# Edits to a minibinder against a Vibrio chorismate–pyruvate lyase family protein

The binder covered a run of exposed strand on the target, a chorismate–pyruvate lyase family protein from Vibrio, along with parts of the neighbouring helices. This surface mixed aromatic, aliphatic and charged side chains with open backbone. All structures and binding effects described here were computed rather than measured, and may be mistaken.

Target sequence: MPDFVQMFDMTNWLNDYRALYQDIQWQSQFSLKDHCEGEIVWLQDSKSLSKKLETYCSQLSVDVLSNQLTTQDENSSSSKSSHWLREVLLLGDNSHWVYAQSQVEHHALEQPLIRQLMHDEKPLGLALFSTQQVMRDQLQIGQVTSDNQRLWARRSRLLVKDHSIWVSELFLPNAPLYHL

Starting 70-residue binder: NSNEKVTEEDKEIFREILKELAEKYGASEDDTELARWMLEDAMKARAATRGFVIQLLRLISEEFEEKANQ

Computed backbone of the complex, before any changes:
Amino acid sequence: MPDFVQMFDMTNWLNDYRALYQDIQWQSQFSLKDHCEGEIVWLQDSKSLSKKLETYCSQLSVDVLSNQLTTQDENSSSSKSSHWLREVLLLGDNSHWVYAQSQVEHHALEQPLIRQLMHDEKPLGLALFSTQQVMRDQLQIGQVTSDNQRLWARRSRLLVKDHSIWVSELFLPNAPLYHL
Amino acid sequence: NSNEKVTEEDKEIFREILKELAEKYGASEDDTELARWMLEDAMKARAATRGFVIQLLRLISEEFEEKANQ
Repeated sequence: MPDFVQMFDMTNWLNDYRALYQDIQWQSQFSLKDHCEGEIVWLQDSKSLSKKLETYCSQLSVDVLSNQLTTQDENSSSSKSSHWLREVLLLGDNSHWVYAQSQVEHHALEQPLIRQLMHDEKPLGLALFSTQQVMRDQLQIGQVTSDNQRLWARRSRLLVKDHSIWVSELFLPNAPLYHL
Repeated sequence: NSNEKVTEEDKEIFREILKELAEKYGASEDDTELARWMLEDAMKARAATRGFVIQLLRLISEEFEEKANQ
């Protein structure tokens, strides 16, 4: 009965996206050498993701799915290691394009700038690029298979003052990346 | 229960719980404002559930208690 309750209480796609996200294999776990170079180049572009996506649709929208405080690591003895986790969905003309997560150690939220950045409806760097107070690094490519289709993912770190915001994107089957 | 969506009545209850926690532990104005910010963000998200918000309040309570013992 739990599976049926999840399906009725939440959209089936959200639980599916969360499951796919947990199964992502990051580039240290596979070789990028034999993959399509055009898609890899697109993923490695450091420009604002939302600005890139807007060029492929009439309307890009953001659906904020959850904001929650999570406990770090299941075998950690420190219960004080908590992260603020934000889940969003990016939609191009109402089509599901990107399932994204961002998270930050929760004490960083004591800084109003960090709260502003985590609140942004287009969170993947739009406000950050306008302030130019942010460094992006540690970009990694990932992949996961869904219904016999390899889906791309990426993650990176945004350095804001002394804090790291981790951002990850899972590119869903209808994303423009797969139809260039 | 815990997988149910957050209703408008739930939100008012959770706001009162946070107010009571802040008073109970003598939380500073800054800490109370941060906790309120987190609560409101958690409750307004489309997929918010009662269980996630209750978990948030529990963690806020633990942090308020810890700081009160400082």

The binder met the target through helix 2, the following loop and helix 3. Each mutant carried one edit to the binder and was compared with the template, the best design up to that point.

## The loop and its flanking helices

A45M replaced a loop alanine that rested against target V64 and S66. Predicted binding dropped sharply. The mutant could not be placed reliably on the target, probably because methionine needed more room than the strand allowed.

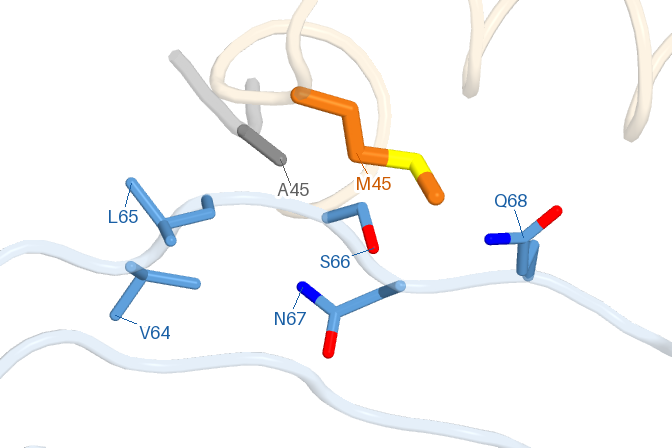
A45M overlaid on the template's pose near target V64 and S66, with the old side chain gray, the new one orange and target residues blue. The close-ups each come from a single predicted structure, whose polar contacts are dashed; some don't hold up in repeat predictions, and the text doesn't count them.

F52D changed a helix 3 phenylalanine that only grazed target Q68. Modelled binding moved far upward, and this mutant became the template. Aspartate also only grazed Q68, so the contacts did not explain the gain. Removing a poorly buried hydrophobic ring, or placing an acid in the vicinity of target R18, may have helped.

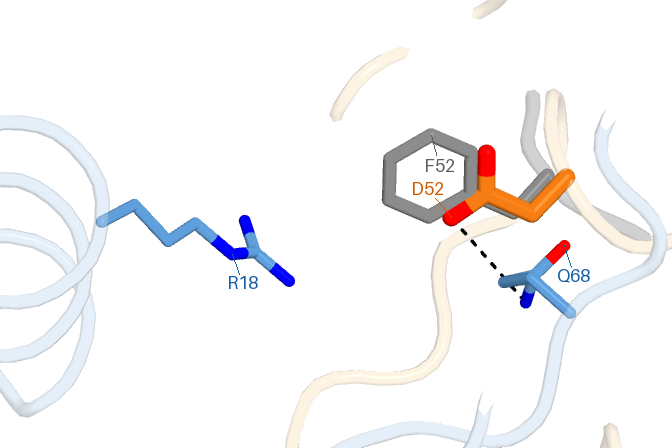
F52D with target R18 and Q68.

R46F altered a loop arginine that lay against target M10 and D63, formed a salt bridge with D63 and hydrogen-bonded to V64, backbone to backbone. The edit left an about equally good binder in the prediction. Phenylalanine retained only the backbone bond, suggesting that the arginine's side-chain contacts were dispensable.

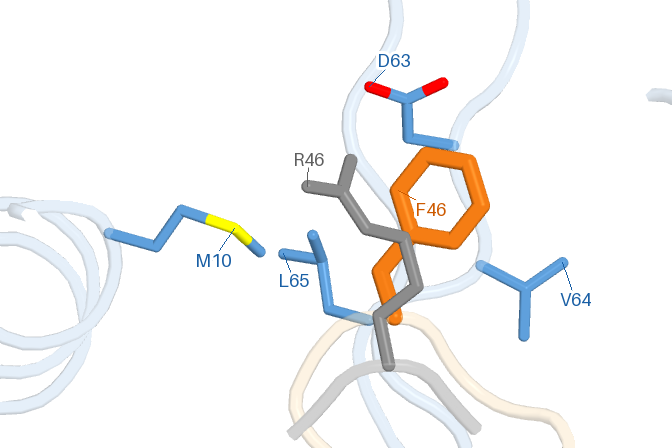
R46F with target M10, D63 and V64.

A45W put tryptophan in place of the alanine facing target V64 and S66. It presumably made the binder far inferior to the template. No dependable binding arrangement emerged, as with methionine, which again pointed to a lack of space.

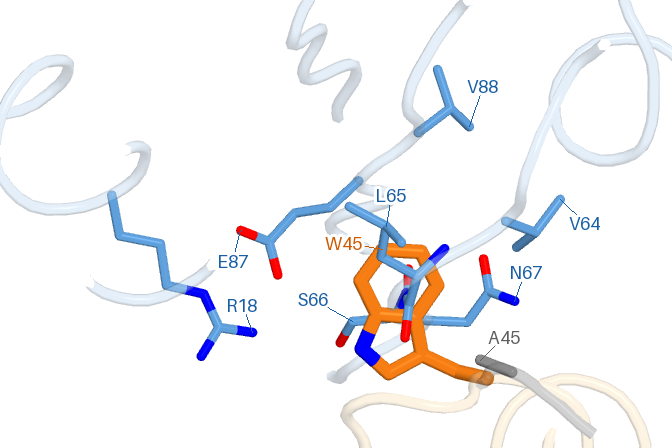
A45W overlaid on the template's pose near target V64, S66 and N67.

## The end of helix 2

K44Q replaced a lysine that made marginal contact with target H119. With this edit, binding would probably be essentially unchanged. Glutamine found no lasting partner on the target, so the lysine's charge appeared to contribute little.

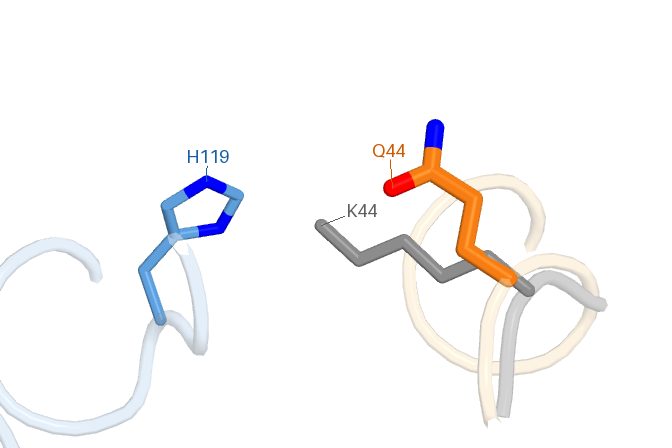
K44Q with target H119.

A42N changed an alanine at the fringe of target N67 and W84. Carrying it, the binder was predicted to attach more firmly, and the mutant became the template. Asparagine hydrogen-bonded to the backbone of target N67, a plausible source of the gain, since a short amide suits an exposed strand edge. Elsewhere, binder K5 reached target M7 and binder D41 formed a salt bridge with target R86, while binder A47 and L56 lost side-chain contact with target L65 and W84, respectively.

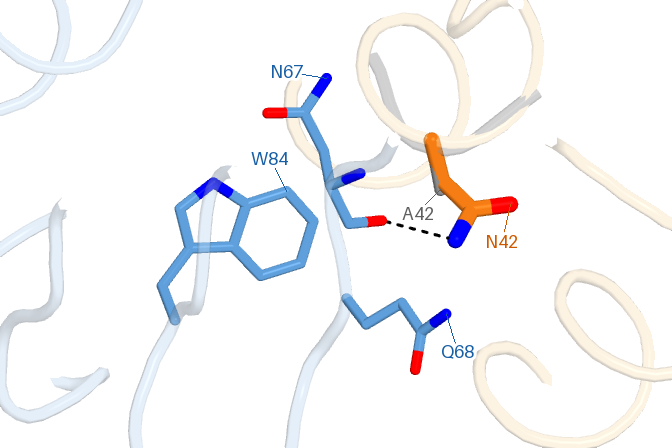
A42N with target N67, Q68 and W84.

K44Y substituted tyrosine for the lysine skirting target H119. Computed binding fell steeply. The complex had no trustworthy geometry, leaving no contacts to explain the loss. Because glutamine was tolerated, the rigid ring was a likelier cause than the missing charge.

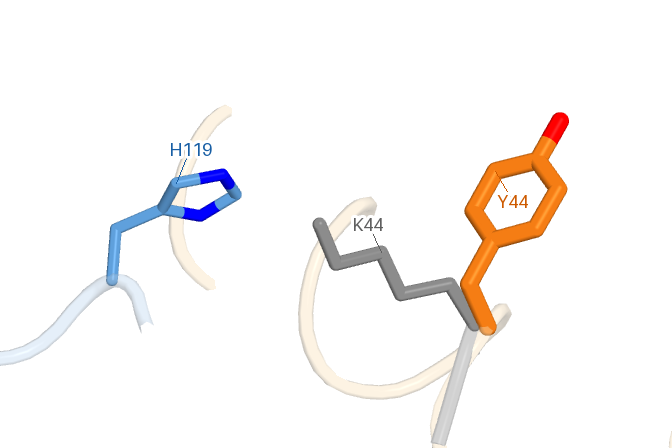
K44Y overlaid on the template's pose near target H119.

## Helix 3, the loop and the middle of helix 2

E63L replaced a helix 3 glutamate that by then only brushed target H106. In the model, binding moved neither up nor down appreciably. Leucine settled against H106, and binder D41 exchanged its salt bridge with target R86 for contact with target W84. The added hydrophobic contact at this peripheral site apparently offered no net benefit.

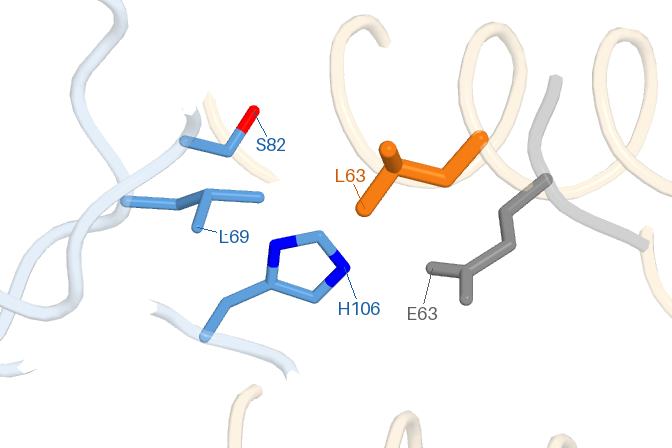
E63L with target L69, S82 and H106.

R46M removed the charge from the loop residue touching target M10, D63 and V64. The result was an about equally good predicted binder. Methionine lay against those same residues and kept the backbone bond to V64, but could not form the salt bridge. Binder D41 shifted from target R86 to W84, and binder K44 met target H119. As with phenylalanine, the preserved backbone bond seemed to suffice.

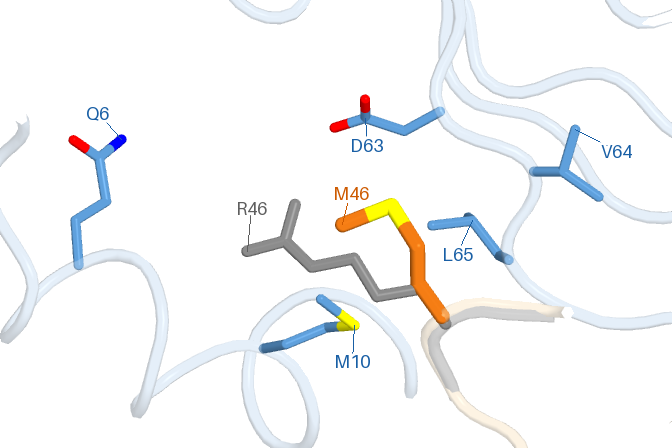
R46M with target M10, D63 and V64.

W37D replaced the helix 2 tryptophan nestled against target W84, L109 and R115. The edit was expected to make the binder far inferior to the template. Aspartate formed a salt bridge with R115 but lost W84 and L109, and the more distant links to target M7 and R86 also disappeared. An ion pair, even with a new contact between binder M38 and target L69, probably could not replace the ring's broad hydrophobic surface.

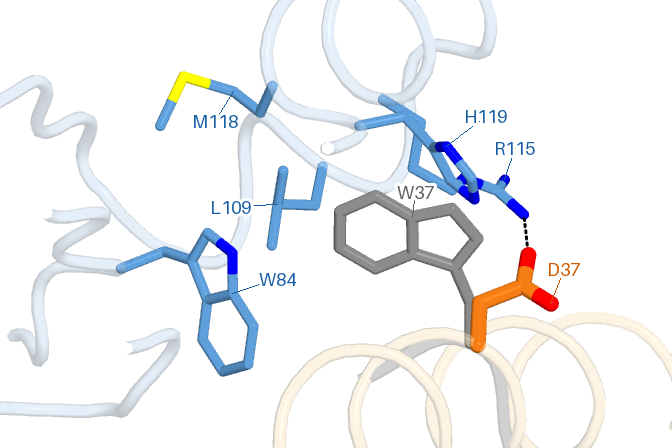
W37D with target W84, L109 and R115.

E63K reversed the charge of the glutamate at the margin of target H106. With this change, binding would likely remain much the same. Lysine leaned on H106 and hydrogen-bonded to target S82, binder M38 also reached H106, and binder D41 again left target R86 for W84. Acidic, hydrophobic and basic residues thus performed alike here, consistent with a permissive edge position.

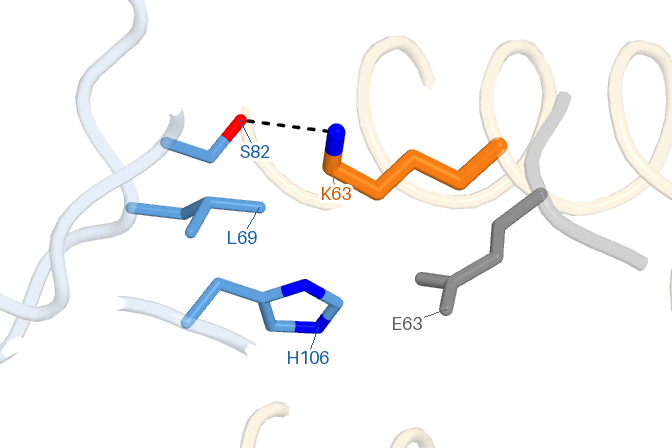
E63K with target S82 and H106.

## The loop and the strand edge

R46P introduced proline where arginine paired with target D63, touched M10 and bonded to the V64 backbone. The mutant was predicted to attach less firmly. Proline contacted target M10, V64 and L65 but lost both the salt bridge and the backbone bond. Since phenylalanine and methionine managed without the salt bridge, the likely cause was proline's lack of a backbone NH, perhaps compounded by its rigidity.

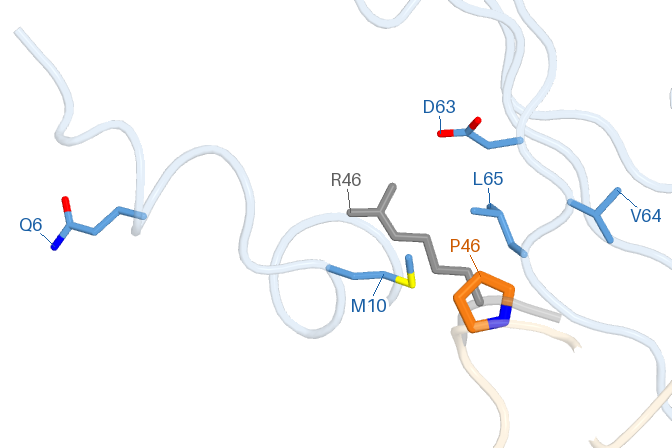
R46P with target M10, V64 and L65.

A47E changed a loop alanine whose backbone hydrogen-bonded to that of target L65. Modelled binding dropped greatly. The backbone bond survived, and binder D41 and L56 gained contact with target W84, but the glutamate pressed against target L14 and L65. Placing a charge among leucines probably cost it water without supplying a partner.

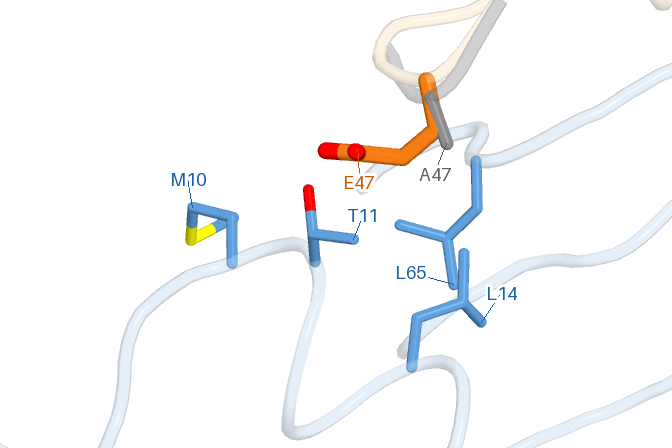
A47E with target L14 and L65.

A47W placed tryptophan at the same alanine beside target L65. Predicted binding moved downward, though less than with glutamate. The ring touched target M10, W13 and L65, and the backbone bond persisted. Binder D41 and K44 gained contacts with target W84 and H119, respectively, but binder R46 lost target M10. The site seemed to resist bulk, and charge even more.

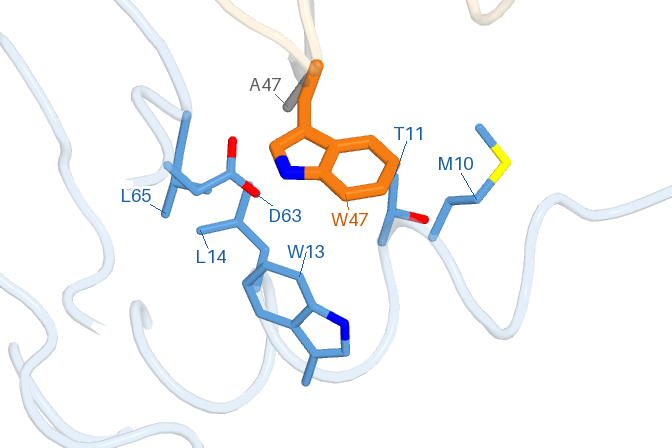
A47W with target M10, W13 and L65.

N42Y replaced the asparagine bonded to the backbone of target N67. It left a much weaker binder in the prediction. No credible docking was obtained. Alanine had been accommodated here without that bond, so crowding by the ring probably added to the loss.

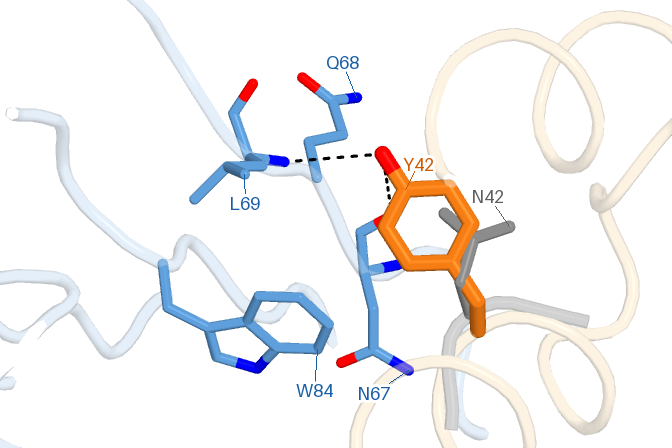
N42Y overlaid on the template's pose near target N67, Q68 and W84.

R46K exchanged the arginine contacting target M10, D63 and V64 for another basic residue. The edit presumably made the binder superior to the template, and it was kept. Lysine preserved the arginine's contacts, including the salt bridge and backbone bond. Binder M38 and E63 settled against target H106, while the links to target M7 and R86 were lost. The unchanged local contacts did not explain the gain, although the slimmer lysine may have fitted more easily.

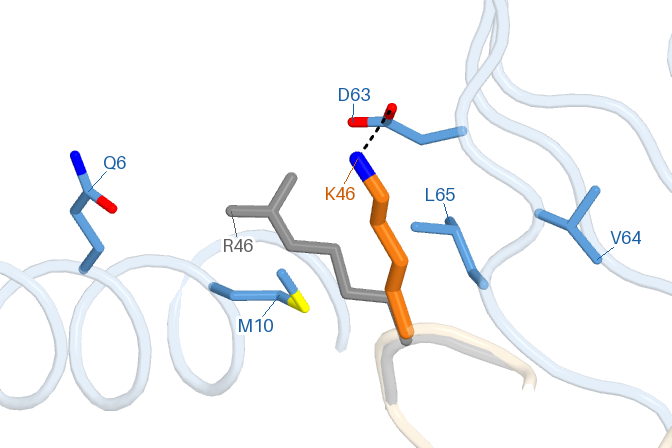
R46K with target M10, D63 and V64.

## The resulting interface

The best design combined F52D, A42N and R46K. It was predicted to bind far better than the starting design, with a confidently modelled interface.

Final sequence: NSNEKVTEEDKEIFREILKELAEKYGASEDDTELARWMLEDNMKAKAATRGDVIQLLRLISEEFEEKANQ

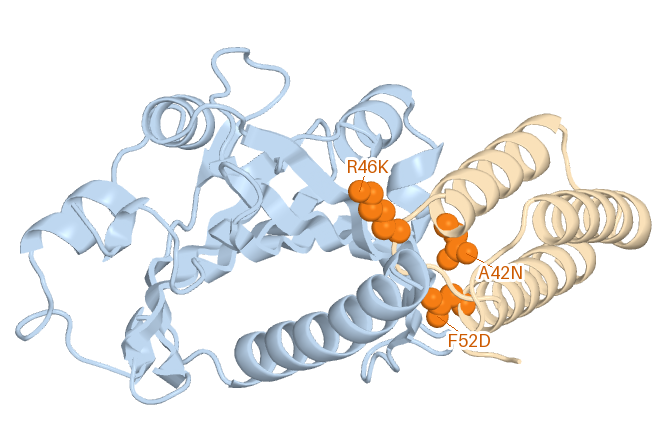
The final complex, with the target pale blue, the binder pale orange and the side chains changed from the start as orange spheres.

The predictions favored a large hydrophobic side chain at binder position 37, where tryptophan covered target W84, L109 and R115. Binder L34 and M38 extended this patch, and L56 and L59 covered target L69, although these residues were not varied.

Along the target strand, the predictions favored backbone bonds from binder positions 46 and 47 to target V64 and L65, alanine at 45 and 47, and asparagine at 42 to reach the target N67 backbone. Lysine did best at 46, opposite target D63, and aspartate far outperformed phenylalanine at 52. Position 63 accepted varied chemistry, and 44 accepted lysine or glutamine. The substitutions to avoid were aspartate at 37, proline at 46, glutamate or tryptophan at 47, bulky residues at 45, and tyrosine at 42 or 44.